Reading the interface between a minibinder and a hydrogenase domain

The surface that this binder covers is made of strands with helices on either side, a largely hydrophobic area bordered by charged side chains. It belongs to the [Fe-Fe] hydrogenase large subunit C-terminal domain-containing protein of Finegoldia magna. All structures and effects described here are predicted by a model, and none has been checked by experiment.

Target sequence: MILSNILLIFGSSGGVLEAAVRTAYNMLTGDDLEQLEFKELKEMKGIKESSIEILGKEVKVAVASGLANARRLLERIRDGKAHYEIIEIMACAL

Starting binder, 72 residues: QISWAIVEAFMQEADDPESKEVLELIKEIMEKSEKKTFILYRPHNANDPKDEEKRRMITAAVLEIFEEILDD

This is the structural model for those sequences.
């Protein structure tokens, strides 16, 4: 279900966000999205970011592995030092 | 209002302080942010490899974000 600004989904396994991005991109453009290249942030290991261009607009994506990295990323967003349209938080499968 | 019900249910299921801190930050960003952000949270006990309904929901959420960005 899609609501407001936040959607929490339980039970998903790895690769689901990337697959969803590819499908949505194809549905809107009719083209196949090339492989997403994630670059690790220099200051925060375990946080990767990427961006895609869709019909002339940039969409920023971040993936945080582990709750400590997620907290650091979310603190930057709260403080206005970073902005992303899509964020995946992986709580590390232990 | 499904987004708040989902967050509250997760808050009640999270039994460690680190998960609660992350969820409080997410709530703060929701209240402060003027732009929509889709956040996918994958808890450490998510072991369902075949949930097509959840995949469709995630795809629909991503599509909505793309459409909103393009609408600007």
């Amino acid at each position: 279900m899609i609501l407001s600004n936040i959607l929490l989904i339980f039970g998903s396994s790895g690769g689901v966000l990337e697959a969803a991005v590819r499908t949505a991109y194809n549905m809107l453009t009719g083209d196949d999205l090339e492989q997403l290249e994630f670059k690790e942030l220099k200051e925060m290991k375990g946080i990767k970011e990427s961006s895609i261009e869709i019909l002339g607009k940039e969409v920023k994506v971040a993936v945080a592995s582990g709750l400590a990295n997620a907290r650091r990323l979310l603190e930057r967003i709260r403080d206005g030092k970073a902005h992303y349209e899509i964020i995946e938080i992986m709580a590390c499968a232990l | 209002q499904i987004s708040w019900a989902i967050v509250e249910a997760f808050m009640q299921e999270a039994d460690d302080p680190e998960s609660k801190e992350v969820l409080e930050l997410i709530k703060e960003i929701m209240e402060k942010s003027e732009k929509k952000t889709f956040i996918l949270y994958r808890p450490h006990n998510a072991n369902d490899p075949k949930d097509e309904e959840k995949r469709r929901m995630i795809t629909a959420a991503v599509l909505e974000i793309f459409e909103e960005i393009l609408d600007d």

The binder has three helices and one strand. At the start, its strand pairs with the target backbone from E85 to A91, its second helix lies along target L67 to R78, and its third covers target V16 to L28 and I52 to V59. Substitutions always refer to the binder. Each variant is made from, and compared with, the current lead, which at first is the starting design.

1. In V7I+L25I+I26M+A60T, L25 and I26 are second-helix residues that meet target L74, with L25 also reaching target R71, E75 and R78; V7 and A60 have no steady partner. The predicted binder may well hold the target about as before, so the lead is unchanged. I25 gives up target R71 but keeps the rest, and M26 still meets target L74. Hydrophobic replacements of similar size seem to be tolerated here.

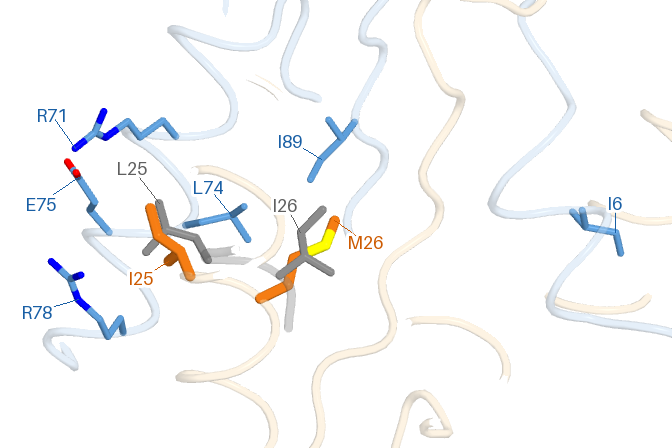
L25I and I26M near target R71, L74, E75 and R78, with old side chains in gray, new ones in orange and target residues in blue. Here and below, any dashes link polar atoms that lie close in one sampled model; the text goes by what most predictions agree on, which may be fewer bonds.

2. D48L changes a loop aspartate that makes no lasting contact with the target. Binding is evaluated for this substitution, which is predicted to help, and the variant becomes the current lead. L48 makes no lasting contact either, but binder F10 and I26 gain target I9 and L7, respectively, while binder E21 loses its salt bridge to target R71. Any benefit is probably indirect.

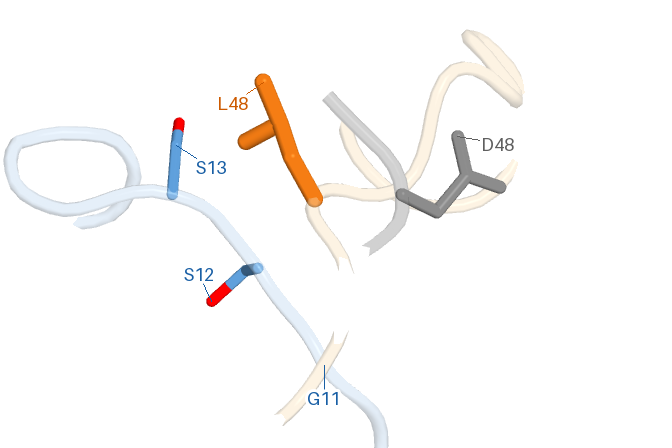
D48L with target G11, S12 and S13.

3. I6R+L25Q+I26T+D72S replaces L25, on target R71, L74, E75 and R78, and I26, on target L7, L74 and I89. Binder I6 only grazes target L8 and I9, as D72 does target K57. The model suggests that this leaves affinity far lower than before. Q25 retains only target L74, and T26 hardly reaches its partners. Polar side chains probably suit this hydrophobic patch poorly, though no single substitution can be blamed.

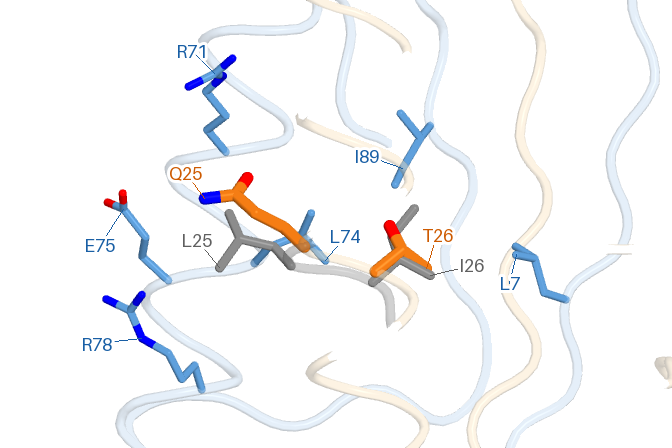
L25Q and I26T with target L7, R71, L74, E75, R78 and I89.

4. F38M+Y41F+A46E+I58P alters strand residues F38, against target I6 and L8, and Y41, against target I9, L67 and I89. Loop residue A46 meets target G11, and third-helix I58 meets target F10, V16 and A20. By the prediction, the binder may well bind less avidly. The backbone partners of position 41 shift from target L8 and F10 to I9 and G11, and P58 keeps only target V16. A slipped strand pairing and a proline within a helix are both plausible causes.

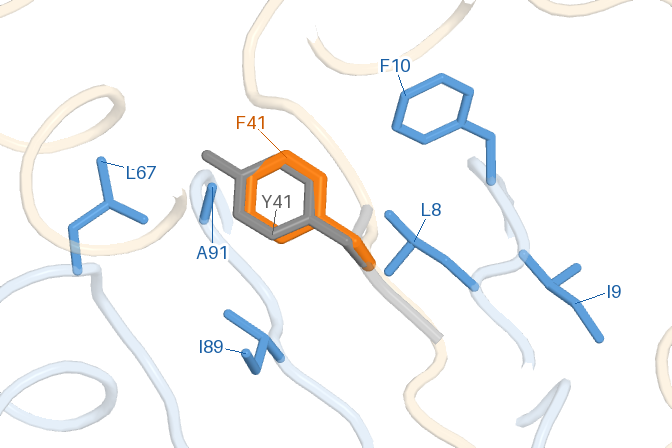
Y41F with target L8, I9, F10, L67, I89 and A91.

5. In I6E+K35M+M57R+E67F, third-helix M57 rests on target L8, while binder I6, K35 and E67 only brush the target, at L8 and I9, L3 and N5, and L28, respectively. The combination is computed to hurt binding. The binder shifts position, and F67 gains target L28, but E6 and R57 find no steady partner. Placing charges beside hydrophobic target residues may contribute.

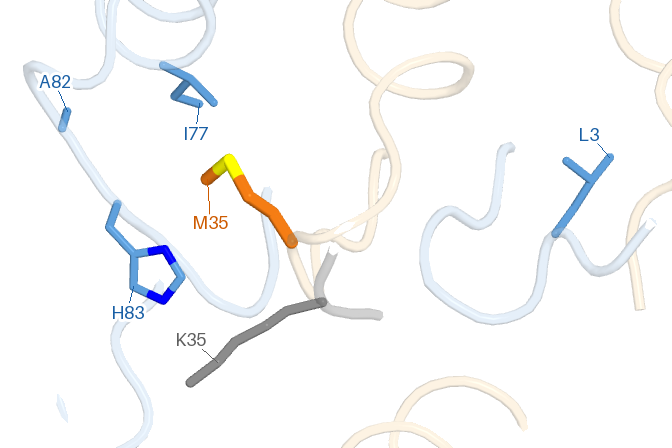
K35M with target L3, I77, A82 and H83.

6. E28A+L40Q+L48A+I69E replaces E28, against target R78, and the uncontacted L48, together with strand residue L40, on target L8, F10 and E88, and third-helix I69, on target K57, V59 and E85. Modelled affinity ends up far lower. The binder moves, and none of the new residues holds a steady contact; even the backbone hydrogen bonds from position 40 to target I87 and I89 disappear. Losing hydrophobic anchors is a likely, though not isolated, cause.

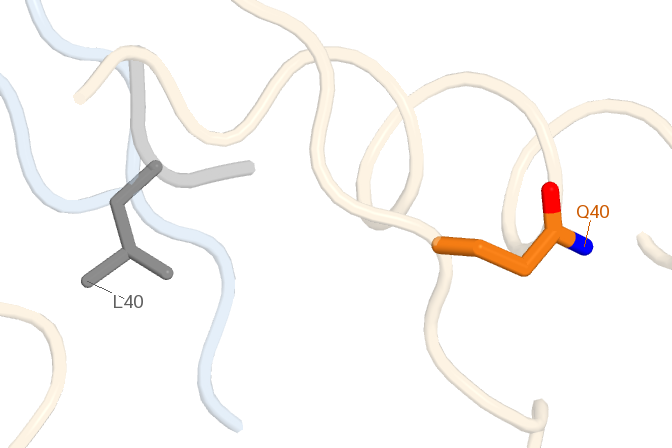
L40Q, with the old binder laid onto the new pose and no target residue close enough to be drawn.

7. I2L+I6L+A46E+I69V changes first-helix I2 and I6, which have little or no target contact, A46, beside target G11, and I69, on target K57, V59 and E85. The modelled binder may well bind more avidly, and all four substitutions pass into the current lead. E46 adds contact with target S12, including a backbone hydrogen bond, and V69 keeps target K57 and V59. A better seated loop may help, but A46E is also part of the weaker variant 4 and cannot take the credit alone.

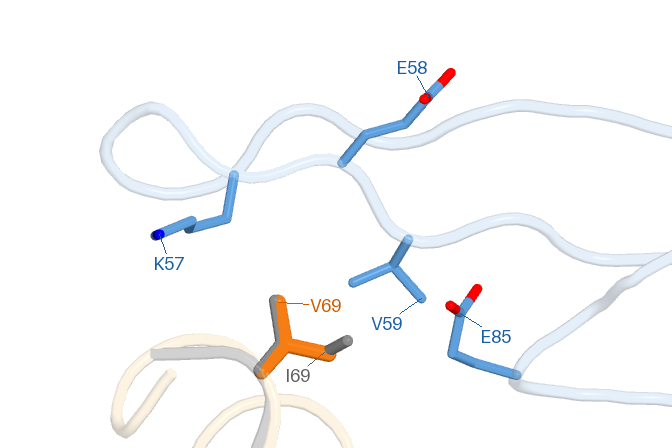
I69V with target K57, E58, V59 and E85.

8. L40V shortens the strand side chain that lies against target L8, F10 and E88. Evaluation predicts that this hurts binding severely. V40 keeps its backbone hydrogen bonds to target I87 and I89 and its contact with target E88, but loses target L8 and F10. Although valine generally favors strands, this site appears to need the reach of leucine.

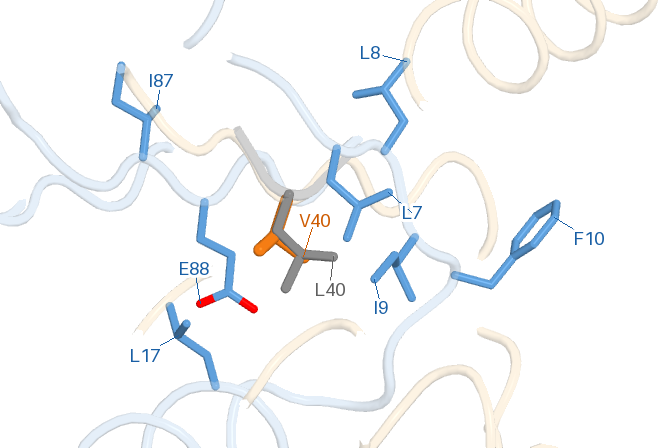
L40V with target L7, L8, I9, F10, L17, I87 and E88.

9. I65P replaces a third-helix residue that sits on target E85 and I86. The model suggests that affinity falls far below that of the current lead. The binder settles differently, and P65 merely skims target K57. Proline lacks the amide hydrogen needed for helical hydrogen bonding, so it probably distorts the helix as well as removing a hydrophobic contact.

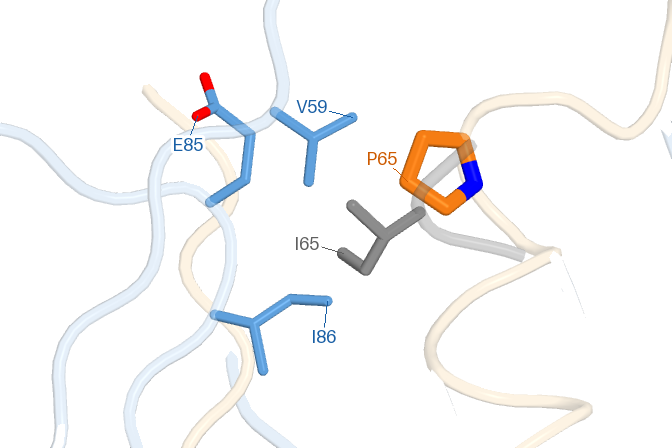
I65P with target V59, E85 and I86.

10. N45P alters a loop residue in faint contact with target S12 and C92. The binder may well bind less avidly, according to the prediction. P45 settles against target C92, but binder H44 and K54 both lose target G11. The rigid ring may force a loop shape that fits this part of the target less well.

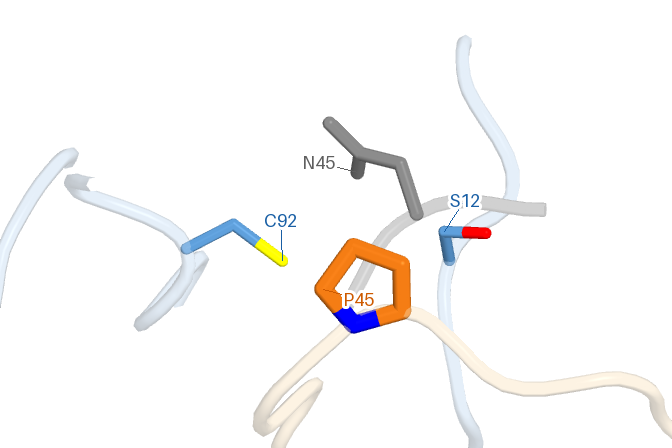
N45P with target S12 and C92.

11. F38L replaces the strand aromatic that meets target I6, L8 and I86. This substitution is computed to hurt binding. L38 keeps its backbone bonds but trades target I6 and L8 for L7 and I9, and binder T37 loses its hydrogen bonds to target N5 and I6. Methionine in variant 4 also loses target I6 and L8, suggesting that the ring helps hold this target strand in register.

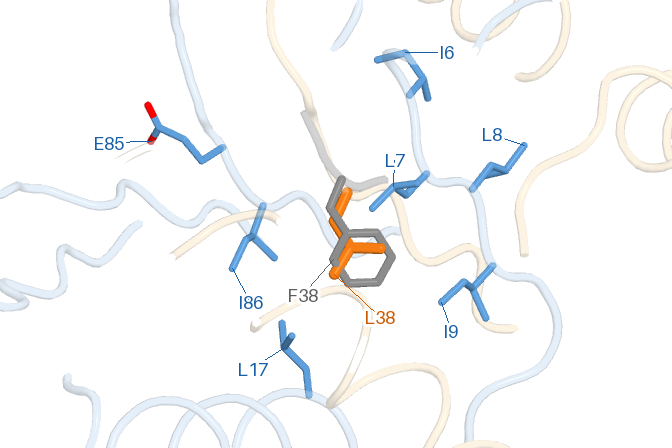
F38L with target I6, L7, L8, I9, L17, E85 and I86.

12. I58Q changes a third-helix residue nestled among target F10, V16, L17 and A20. The model puts affinity far lower than before. Q58 leaves that whole cluster and touches only target I9. An amide is probably poorly accommodated among nonpolar groups with little to satisfy its hydrogen bonding.

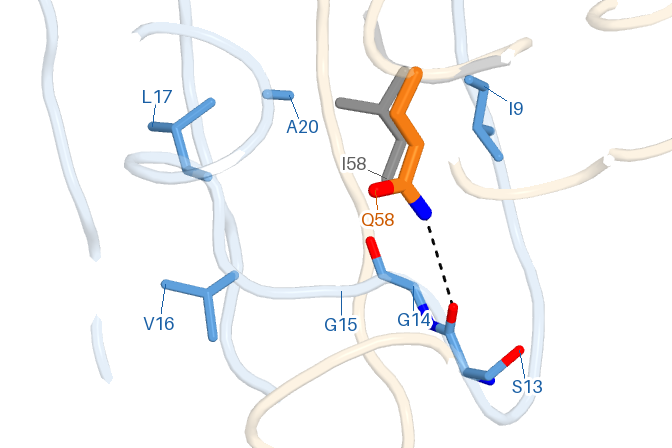
I58Q with target I9, S13, G14, G15, V16, L17 and A20.

13. In V22A+S33G+D51N+L70Y, binder V22 lies on target L67, A70 and R71, S33 grazes target N5, D51 hydrogen-bonds to target S13, and L70 meets target L55 and K57. Predicted binding may well be much weaker. A22 hardly reaches the target, G33 and N51 have no steady partners, and Y70 keeps only target L55. Lost packing and lost hydrogen bonds could both matter, and their shares cannot be separated.

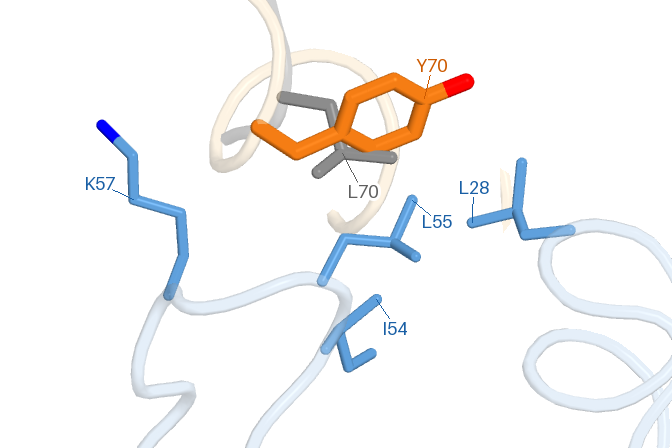
L70Y with target L28, I54, L55 and K57.

14. E67W replaces a third-helix glutamate at the fringe of target L28. When evaluated, it is predicted to hurt binding. W67 now rests against target L28 and no other contact changes, so the contacts do not explain the result. As with phenylalanine in variant 5, an added aromatic contact is no guarantee of improvement.

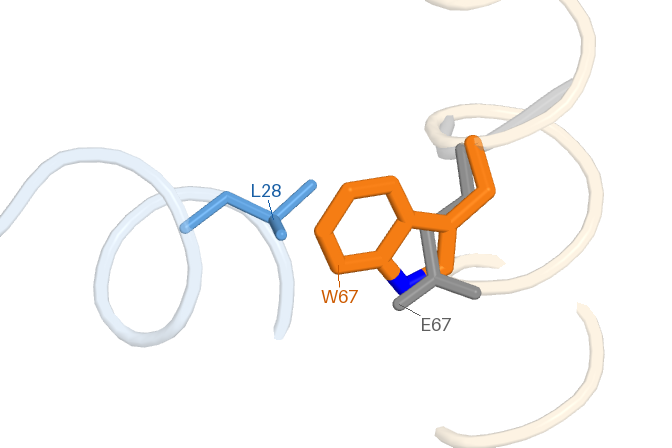
E67W with target L28.

15. L25W enlarges the side chain lying among target R71, L74, E75 and R78. The model suggests that this leaves affinity far lower. W25 loses target R78, as does binder E28, and binder V22 loses target A70 and R71. The indole is probably too bulky for the two helices to lie close together, whereas isoleucine fits in variant 1.

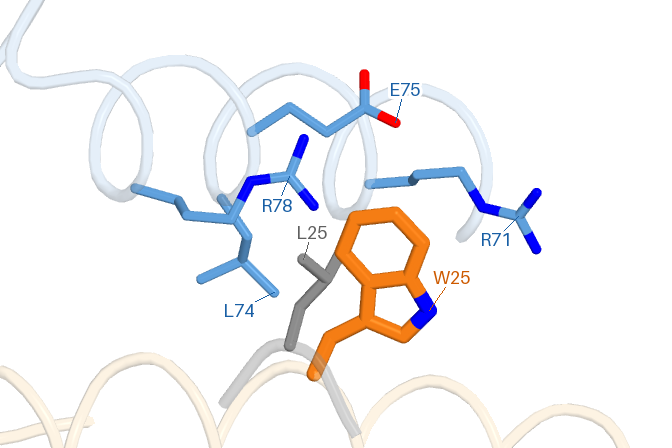
L25W with target R71, L74, E75 and R78.

16. K36N+E46R+N47Q+E64Y alters loop residues K36, on target S4, E46, on target G11 and S12, and the uncontacted N47, plus third-helix E64, on target I6. The modelled binder may well bind less avidly. Y64 adds a hydrogen bond to the backbone of target L3, but R46 loses the one to target S12, and binder L40 loses target F10. These losses may outweigh the gain, though no substitution is tested alone.

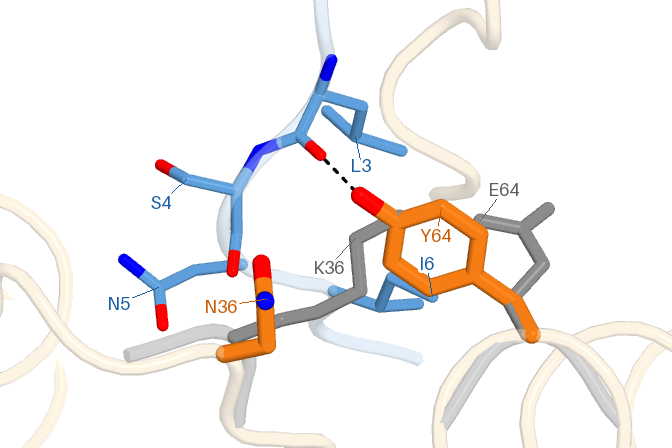
K36N and E64Y with target L3, S4, N5 and I6.

17. V7F enlarges a first-helix residue that, in the current lead, touches target L7. The computed effect neither helps nor hurts binding appreciably, so the lead stands. F7 meets the same target residue, which suggests that there is room for a ring but little to gain from it.

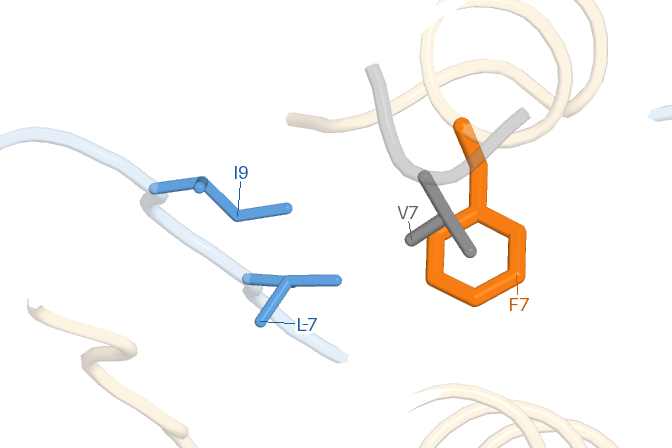
V7F with target L7 and I9.

18. R42F replaces a strand arginine that forms a salt bridge with target E88, hydrogen-bonds to target S12 and S13, and lies against target M90. The model suggests that affinity is lower than before. F42 keeps the strand pairing and adds target V16, but loses the salt bridge and the bonds to the serines. Hydrophobic contact apparently cannot replace this polar network.

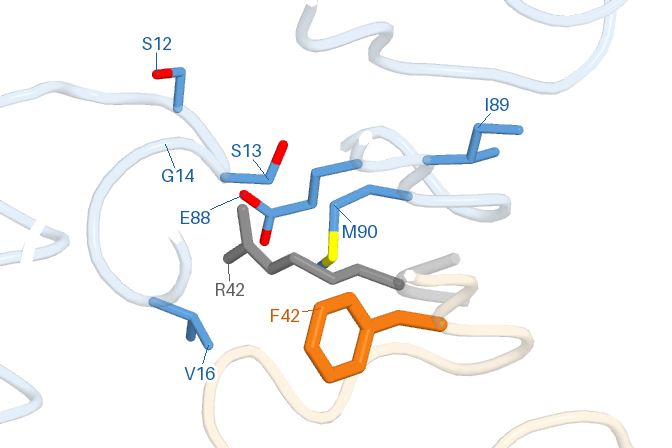
R42F with target S12, S13, G14, V16, E88, I89 and M90.

The best design overall is variant 7, carrying I2L+I6L+A46E+D48L+I69V. It is predicted to bind far better than the starting design, with a confidently modelled interface.

Final binder: QLSWALVEAFMQEADDPESKEVLELIKEIMEKSEKKTFILYRPHNENLPKDEEKRRMITAAVLEIFEEVLDD

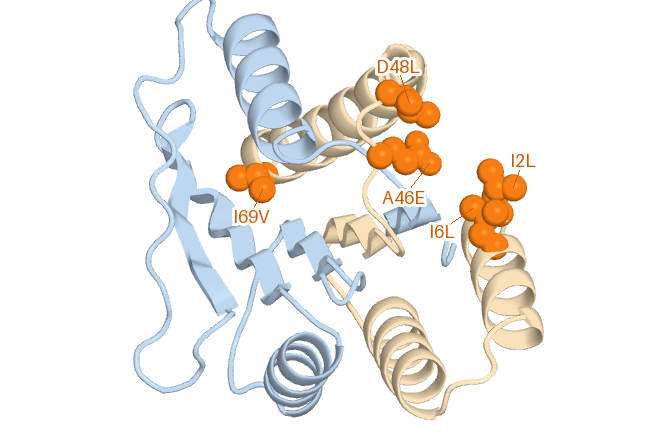
The whole final complex, with the target in pale blue, the binder in pale orange and side chains that differ from the start as orange spheres.

The predictions favor a binder strand that pairs on both sides, with target I6 to F10 and target E85 to A91. On that strand they favor an aromatic ring at 38, the reach of leucine at 40, and arginine at 42 to engage target E88, S12 and S13. In the following loop, the favored design has E46 against target S12, and L48, whose benefit appears indirect.

On the binder's helices, the predictions favor medium-sized hydrophobic side chains: leucine or isoleucine at 25 against target L74, isoleucine at 58 among target F10, V16, L17 and A20, and isoleucine at 65 on target I86. Support for hydrophobic residues at binder 22, 26 and 69, and for aspartate at 51, is less direct because it comes from combined substitutions. The predictions argue against polar groups at the hydrophobic anchors, shortening binder L40, tryptophan at 25, aromatics at 67, and proline at 45 or within the third helix.